# Mutating a nanobody against an AraC family regulator, one design at a time

The target is an AraC family transcriptional regulator from Nocardiaceae, and the binder is a nanobody. In both, residues are numbered sequentially along the chain shown, not by an antibody scheme.

Target sequence: MSHDEIVIKSVPGVRVAELTGTAGGFDPERIGPVVKPLFGALMDGLADAGIEGVGPAVAYYERTPVGEDVVVHAGIPVSPEVRSGRGFAVLDLPEIPRAATLVYRGAMEHVLPAWRSLEQWIDENGYRADGPARERYLVYTENPDDWVTELQVPVTAS

Starting nanobody: QVKLEESGGGLVQAGGSLRLSCAASGSINSIQFMGWFRQAPGKEREFVADIETGDGKTYYADSVKGRFTIYRDNYKNTVYLQMNSLKPEDTAVYYCNAFVLVPLQSYWGQGTQVTVSS

Co-folded model of the target and the binder:
């Protein structure tokens, strides 16, 4: 993976409908079974409420204070006019004034080397991570090998 | 937090072998990669080898392929770098590195000196 794919840019804030779950770790075998049902339930909840998604789905992750558990946040962008929903939260994800971004192409079970490369680039170029990383699912088809995911890391100068 | 302790560096003649060890402690189950970087005097730190903790897949810099082997023990808390057919250009301080994705961070050991004499 080359440096030509990594870009520093701003990411605008977005209102999302969100559901959360917990996984036992960040490897794809543990994340996939959590995140897929969350998006399924979220799509069902939006449909029931007559709300359309208005952009690529997003996921972001937090470590619990103890143990190895990961809190998985699954979000679907919605219109700013959406204020609440039944069975999901509605909240604003903040603008990221400075994000290091990498477009990953392929199935998510092979995403970890892309994250490793992005972190290594951040470290080597005088930045440090400054907030929760995000995955933004740009292309999501029946063939996982065709998926396109933008990896986003909020950064600040070291 | 993750702590890394390297060992196994030393002085060796060209063509010789060394094995570096890196013992990880702390939040070790949060580590997604462990690996080795090196820094020769007057040069920037460079990648040497990496291993994914989940599936054990390995990665090497071109300059060390076929000579160096990275592997983990059965308890997955120690990583080794077997260095064979050593050359004077392998002389450097070798650093263990651990990568954690959530939150996104790398951790570094204090380094161990490898010196290859001609």
């Amino acid at each position: 993976m080359s440096h030509d794919e990594i870009v520093i840019k701003s990411v605008p804030g977005v209102r999302v409908a969100e559901l959360t779950g917990t996984a036992g770790g960040f490897d794809p075998e543990r994340i996939g079974p959590v995140v897929k049902p969350l998006f399924g339930a979220l799509m069902d909840g939006l449909a029931d409420a007559g709300i359309e998604g208005v952009g690529p789905a997003v996921a972001y992750y937090e470590r619990t204070p103890v143990g190895e558990d990961v809190v998985v946040h699954a979000g679907i962008p919605v219109s700013p006019e959406v204020r609440s929903g039944r069975g999901f939260a509605v909240l604003d994800l903040p603008e990221i004034p400075r994000a290091a971004t990498l477009v990953y192409r392929g199935a998510m079970e092979h995403v970890l080397p892309a994250w490793r490369s992005l972190e290594q680039w951040i470290d080597e170029n005088g930045y440090r991570a400054d907030g929760p990383a995000r995955e933004r699912y740009l292309v999501y088809t029946e063939n996982p090998d065709d998926w396109v995911t933008e990896l986003q890391v909020p950064v600040t100068a070291s | 937090q993750v702590k890394l302790e390297e060992s196994g560096g030393g002085l060796v003649q060209a063509g010789g072998s060394l094995r570096l060890s890196c013992a990880a402690s702390g939040s070790i189950n949060s580590i997604q990669f462990m690996g080795w970087f090196r820094q020769a005097p007057g040069k920037e730190r460079e990648f040497v080898a990496d291993i994914e903790t989940g599936d054990g897949k390995t990665y090497y810099a071109d300059s060390v392929k076929g000579r160096f082997t990275i592997y983990r023990d059965n308890y997955k808390n120690t990583v080794y770098l077997q260095m064979n057919s050593l050359k004077p250009e392998d002389t450097a301080v070798y650093y263990c590195n651990a990568f954690v994705l959530v939150p996104l961070q790398s951790y570094w050991g204090q380094g161990t000196q490898v010196t290859v004499s001609s």

Every structure and every outcome below was computed by a structure prediction model, and none has been checked by experiment.

1. The first design carried L101R+P103L, two mutations in CDR3, and its predicted binding was far weaker than the baseline's. In the starting nanobody, Leu101 sat against the target's Phe26 and Trp115, while Pro103 only grazed the target's Arg63. With both changes, the model could no longer place the binder with confidence. A likely reason is that Arg101 brought a charge to a spot where a greasy side chain had met two aromatic rings, though the pair doesn't show how much P103L mattered. The baseline stayed as it was.

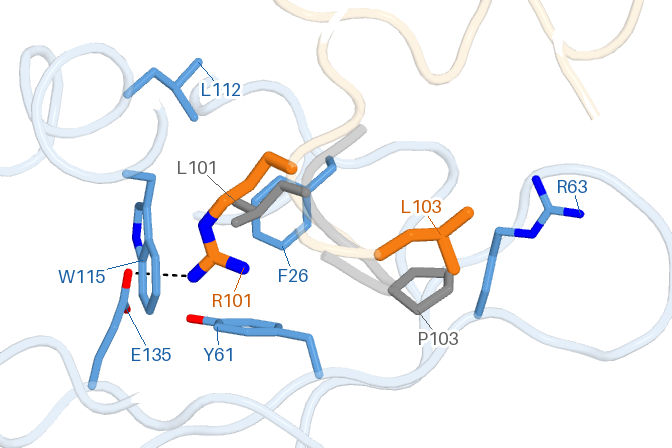
Close-up of L101R+P103L, with the old side chains in gray, the new ones in orange and target residues including Phe26, Arg63 and Trp115 in blue. Dashes in these pictures mark polar contacts in a single prediction; the text counts only contacts that most of the models share.

2. Next came E52N+Y59L, both in CDR2. The modelled interaction became much weaker, and the mutations were dropped. Glu52 and Tyr59 had each made only slight contact with the target's Pro113, and the variant gave no dependable placement in which to look for replacements. Such small contacts don't explain so large a loss, and the two mutations can't be separated.

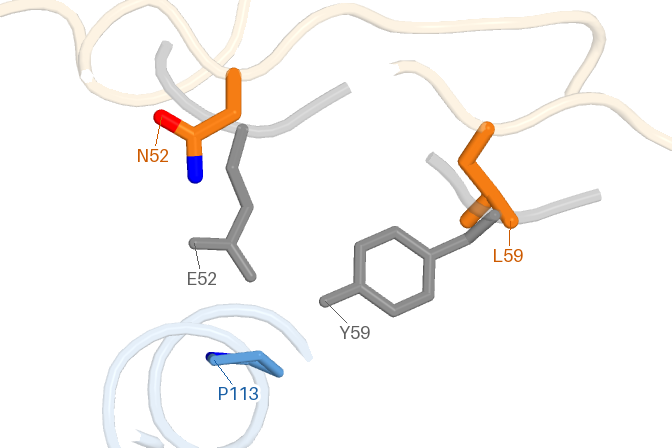
Close-up of E52N+Y59L beside the target's Pro113.

3. This design combined F33L in CDR1 with L104M in CDR3. The modelled interface improved, so both mutations were carried forward. Leu33 kept the contacts that Phe33 had made with the target's Leu112 and Arg116 but gave up Pro113. Met104 held on to Glu119, Ala129 and Val153 and added Trp115. Nearby, the binder's Gln32 reached the target's Phe26, and Phe37 reached Arg116. Both new side chains are still hydrophobic, which suits these surfaces, and the longer, more flexible methionine may have helped with Trp115. Which mutation did more is unknown.

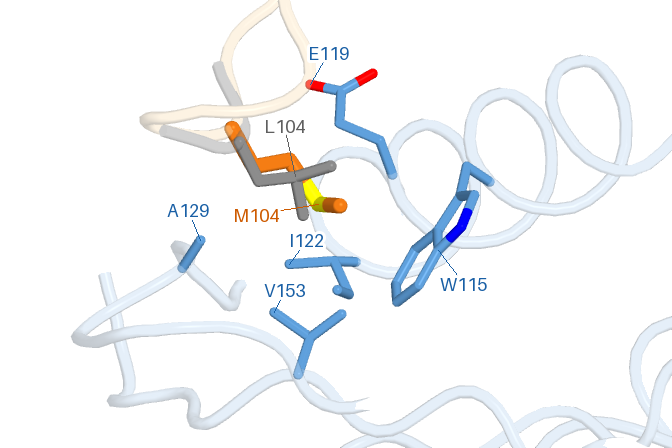
Close-up of L104M with the target's Trp115, Glu119, Ile122, Ala129 and Val153.

4. L33D changed the new CDR1 leucine to an acid, and computed binding went down sharply. In the baseline, Leu33 rested against the target's Leu112 and Arg116; with Asp33, the binder had no reliable position. As this was a single mutation, the loss can be tied to it. The probable cause is a charged group replacing a greasy one beside Leu112, with the neighboring Arg116 apparently not enough to compensate. Leu33 stayed.

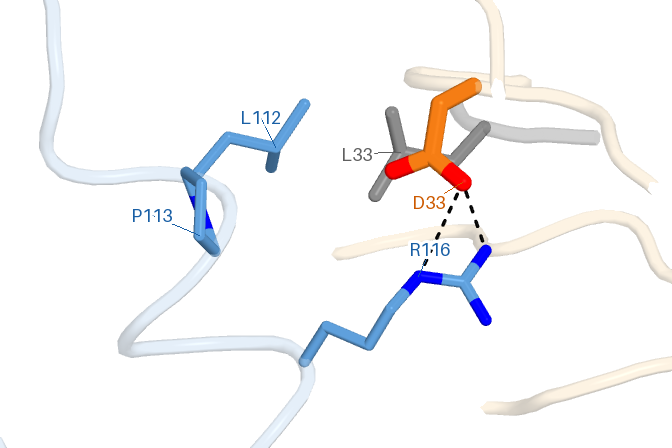
Close-up of L33D with the target's Leu112, Pro113 and Arg116.

5. Y59I in CDR2 was joined with F99E in CDR3, giving a far poorer predicted binder. By this point Tyr59 made a hydrogen bond to the target's His110 and also touched Pro113, while Phe99 lay against Trp115, Arg116 and Glu119. Neither set of contacts could be traced in the variant, whose placement was uncertain. Isoleucine can't make tyrosine's side-chain hydrogen bond, and Glu99 would put a negative charge near the target's Glu119, so either mutation could have done harm. The baseline was kept.

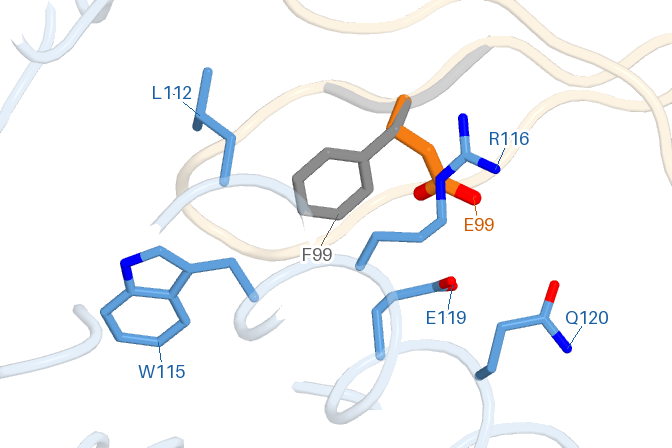
Close-up of F99E, laid onto the earlier design's pose, with target residues including Trp115, Arg116 and Glu119.

6. L101G cut a CDR3 side chain down to a hydrogen atom. It was a poorer predicted binder, though not a collapse. Leu101 had covered the target's Trp115, whereas Gly101 made only a faint contact with Phe26. Elsewhere, the binder's Asn29 lost its hydrogen bond to Glu68 and Met104 lost Ala129, while Val102 gained Val70. The simplest reading is that glycine had no side chain to fill the space by the tryptophan. Leu101 was retained.

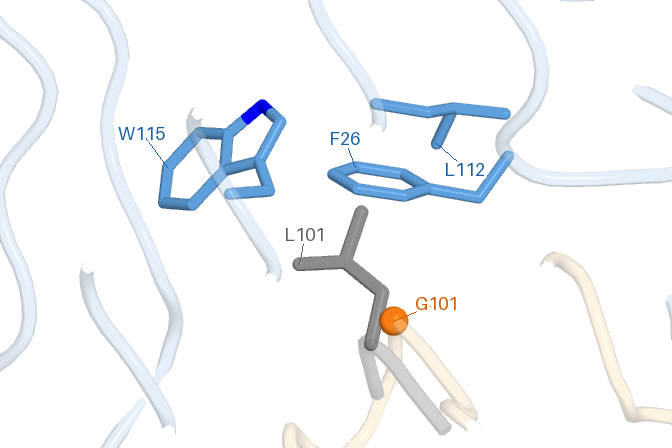
Close-up of L101G with the target's Phe26, Leu112 and Trp115.

7. D50Y in CDR2 was paired with L101R in CDR3, and the modelled interface deteriorated badly. Asp50 had formed a salt bridge with the target's Arg116, and Leu101 had covered Trp115; the model gave no trustworthy pose for their replacements. Tyrosine carries no negative charge to pair with Arg116, and arginine is a poor stand-in for leucine against an aromatic ring. Either could account for the loss, so the blame stays shared. The baseline didn't change.

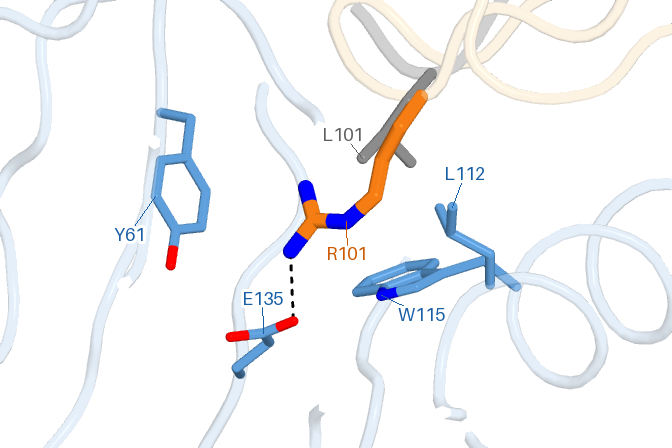
Close-up of L101R with the target's Tyr61, Leu112, Trp115 and Glu135.

8. L33A in CDR1 came with N97D in CDR3, and predicted binding was much weaker. Ala33 kept only traces of leucine's contact with the target's Leu112 and Arg116. Asp97, by contrast, exchanged asparagine's hydrogen bond to Arg116 for a salt bridge. The binder's Phe37 also lost Arg116, and Met104 lost Ala129. The shrunken side chain at position 33 is a plausible culprit, but the pair doesn't prove it. What it does show is that an added salt bridge didn't rescue the design. Neither mutation was kept.

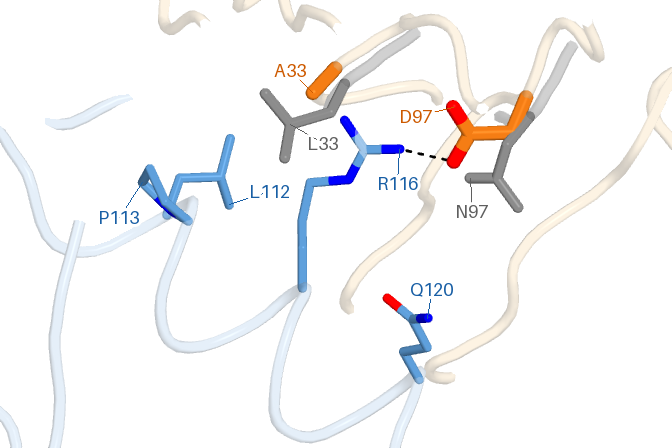
Close-up of L33A+N97D with the target's Leu112, Pro113, Arg116 and Gln120.

9. F99D put an acid at the CDR3 phenylalanine, this time with no other mutation. Computed binding went down by a large margin. Phe99 had been in contact with the target's Trp115, Arg116 and Glu119, and Asp99 left the binder without a confident placement. Asp99 is small, lacks an aromatic ring and would bring a negative charge near Glu119, which probably outweighed any attraction to Arg116. Phe99 remained in the baseline.

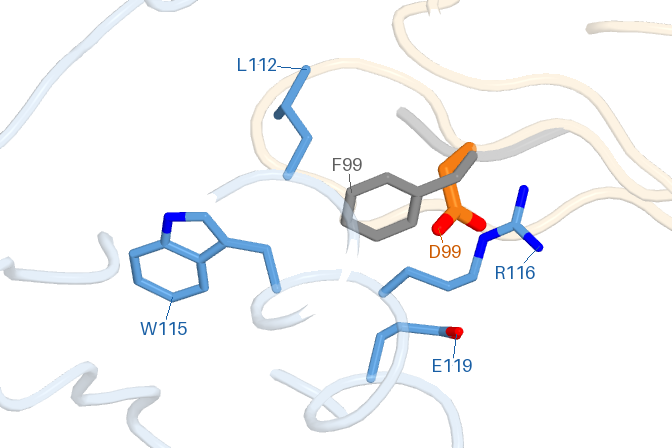
Close-up of F99D, laid onto the earlier design's pose, with the target's Leu112, Trp115, Arg116 and Glu119.

10. M34R in CDR1 and V102L in CDR3 made up this design, whose modelled interaction was weaker than the baseline's. Leu102 looked good on paper: it kept the backbone hydrogen bond to the target's Arg63 and touched Phe26, Tyr61, Arg63 and Val70. Arg34, like Met34 before it, had only marginal contact with Arg116. Setting one positive charge near another may have cost something, but the pair leaves that open. The binder's Asn29 also lost its hydrogen bond to Glu68. Both mutations were discarded.

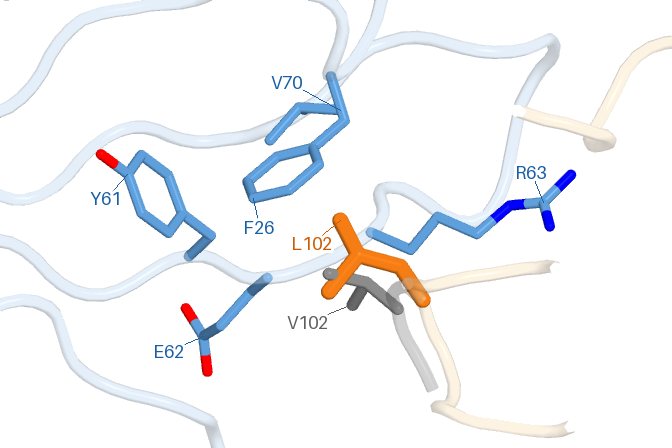
Close-up of V102L with the target's Phe26, Tyr61, Glu62, Arg63 and Val70.

11. G35Y in CDR1 and D55T in CDR2 were made together, and the result was a far poorer predicted binder. Gly35 had sat at the edge of the target's Arg116, and Asp55 had been close to Glu29, another negative charge. Threonine would remove that clash of like charges, so the charge change alone doesn't explain the failure. A bulky tyrosine in glycine's place may have been hard to accommodate, but no reliable pose was available to confirm it. The baseline stood.

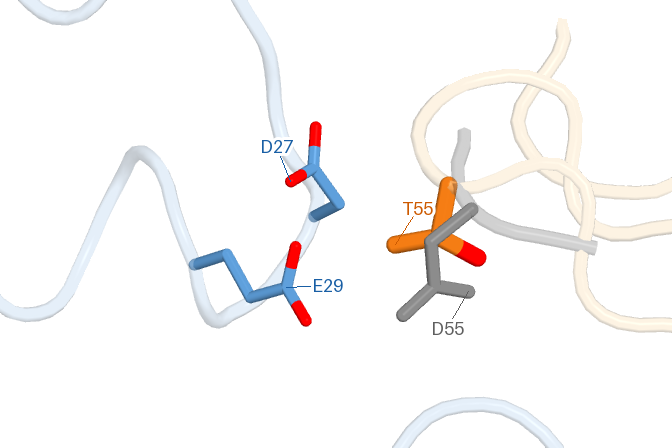
Close-up of D55T with the target's Asp27 and Glu29.

12. D55F changed the same CDR2 aspartate to phenylalanine. The modelled interface got better, and the mutation joined the baseline. Where Asp55 had faced the target's Glu29 with a like charge, Phe55 lay against Asp27, Glu29 and Arg30. Asp50 also touched Arg116 more closely, though Lys57 lost its contact with His110. The gain probably came from removing the repulsion and adding a broad side chain that covers more of the target.

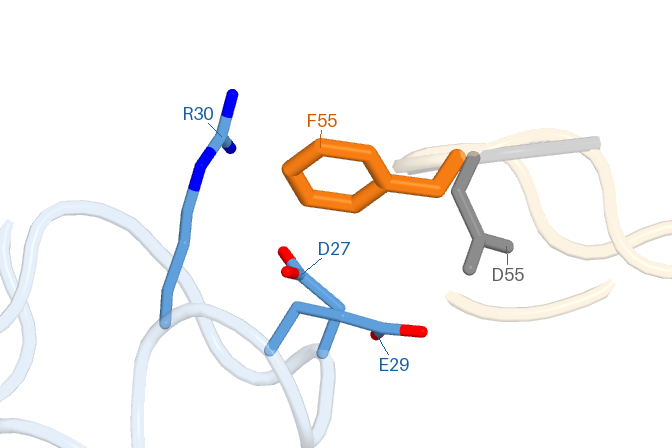
Close-up of D55F with the target's Asp27, Glu29 and Arg30.

13. G35K in CDR1 was combined with D50N in CDR2, and predicted binding became far weaker. Asp50 had held the target's Arg116 through a salt bridge. Asparagine is close in size but uncharged, so it can't form one, while Lys35 would bring a positive charge near that same arginine. Both effects point the same way, and the design doesn't separate them. With no confident placement for the variant, the baseline carried on unchanged.

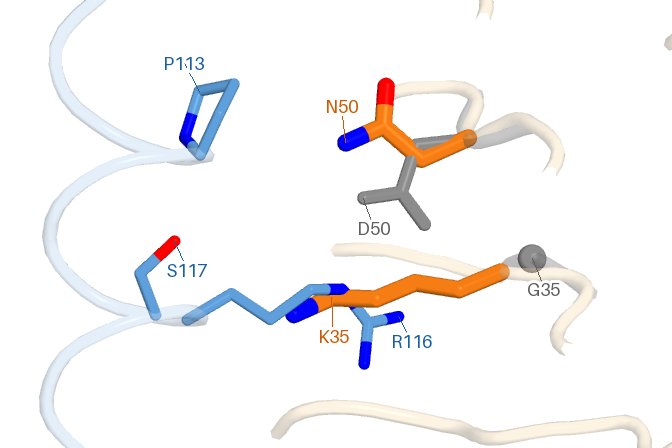
Close-up of G35K+D50N, laid onto the earlier design's pose, with the target's Pro113, Arg116 and Ser117.

14. S106G removed a CDR3 side chain, and the result was a better predicted binder, so Gly106 was kept. Serine's side chain had made hydrogen bonds to the target's Glu119 and Gln120, and these disappeared. The hydrogen bond from the backbone at position 106 to Glu119 survived. Leu33 regained Pro113 and Lys57 regained His110, but Asn97 lost its hydrogen bond to Arg116. On balance, the contacts don't clearly account for the gain.

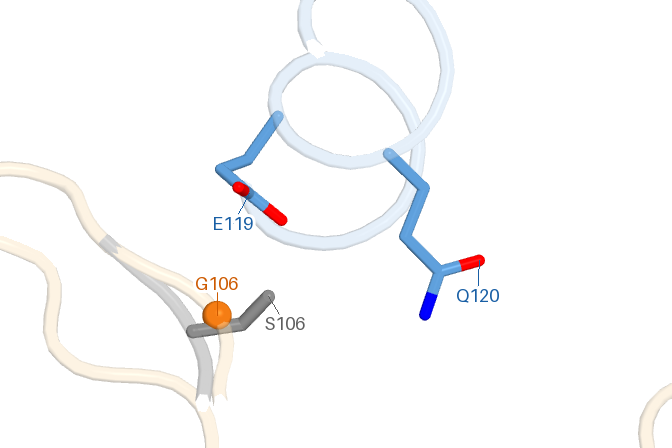
Close-up of S106G with the target's Glu119 and Gln120.

15. F55Y added a single hydroxyl group to the CDR2 phenylalanine. Computed binding fell steeply. The whole binder moved to a different position, in which Tyr55 was only marginally in contact with the target's Asp130, and the contacts of Phe55 with Asp27, Glu29 and Arg30 were gone. Lys57 lost His110 as well. The contacts show what was lost but not why so small a change would shift the pose. Phe55 stayed.

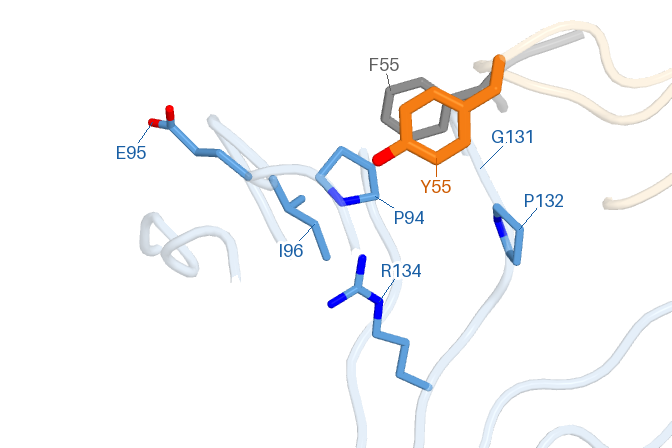
Close-up of F55Y, with the old binder laid onto the new pose, near target residues including Pro94, Glu95, Ile96 and Arg134.

16. N97Y placed a large aromatic side chain in CDR3, and the modelled interaction was much weaker. In the baseline, Asn97 had only light contact with the target's Arg116 and Gln120. Tyrosine is far bulkier, and crowding is a reasonable guess, but the variant's uncertain placement can't confirm it. Asn97 was retained.

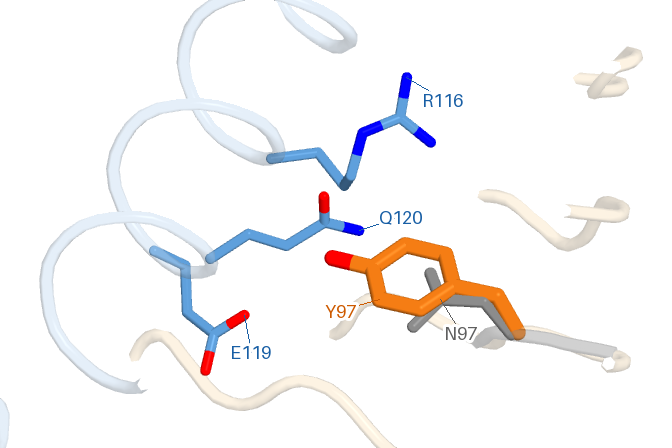
Close-up of N97Y, laid onto the earlier design's pose, with the target's Arg116, Glu119 and Gln120.

17. N97S went the other way, to a smaller polar side chain. Predicted binding was weaker again, this time by a more moderate margin. Ser97 actually gained hydrogen bonds to the target's Arg116, through both its backbone and its side chain, while Leu33 lost Pro113. The added bonds would suggest a gain, so the contacts don't explain the result. The mutation was not kept.

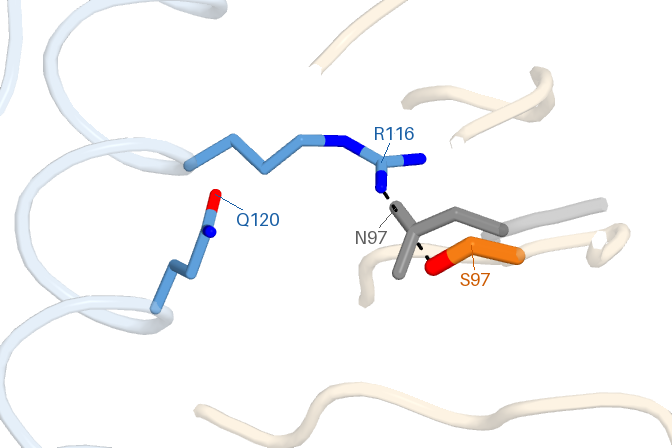
Close-up of N97S with the target's Arg116 and Gln120.

The best design overall was therefore the one from paragraph 14, carrying F33L+L104M+D55F+S106G. It was a far better predicted binder than the starting nanobody, with a confidently modelled interface.

Final nanobody: QVKLEESGGGLVQAGGSLRLSCAASGSINSIQLMGWFRQAPGKEREFVADIETGFGKTYYADSVKGRFTIYRDNYKNTVYLQMNSLKPEDTAVYYCNAFVLVPMQGYWGQGTQVTVSS

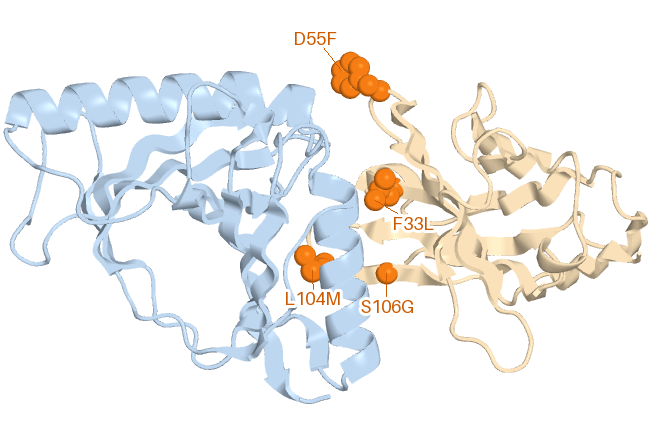
The whole final complex, with the target in pale blue, the binder in pale orange and the side chains that differ from the start as orange spheres.

**What this target wants from a binder**

The predictions favor a hydrophobic core in the interface, built around the target's Phe26, Leu112 and Trp115. Binder position 99 needs a large aromatic: Phe99 covers Trp115, Arg116 and Glu119, and aspartate there failed on its own. Position 101 calls for leucine, since glycine was weaker and arginine appeared in two failed pairs. Position 33 suits leucine, against Leu112, Pro113 and Arg116. Aspartate failed there, and alanine failed alongside another mutation. Methionine at 104 fits beside Trp115, Glu119 and Val153, though it was only tested together with F33L.

Around that core, charge has to match. Asp50 pairs with the target's Arg116, and both designs that replaced it did badly, each with a second mutation present. Near the target's Asp27, Glu29 and Arg30, phenylalanine at position 55 was favored over aspartate, and even tyrosine was not tolerated.

Some positions reward restraint. Glycine at 106 was favored over serine, with its backbone still bonded to Glu119. Asn97 was best left alone, even when its replacements gained bonds to Arg116. Gly35 is probably best kept small, although both larger residues there were tested in pairs. Tyr59, which bonds to His110, also appeared only in failed pairs when changed, so keeping it is the cautious choice.

The things to avoid are acids at positions 33 and 99, a charge or a gap at 101, and the assumption that one more hydrogen bond or salt bridge means stronger predicted binding.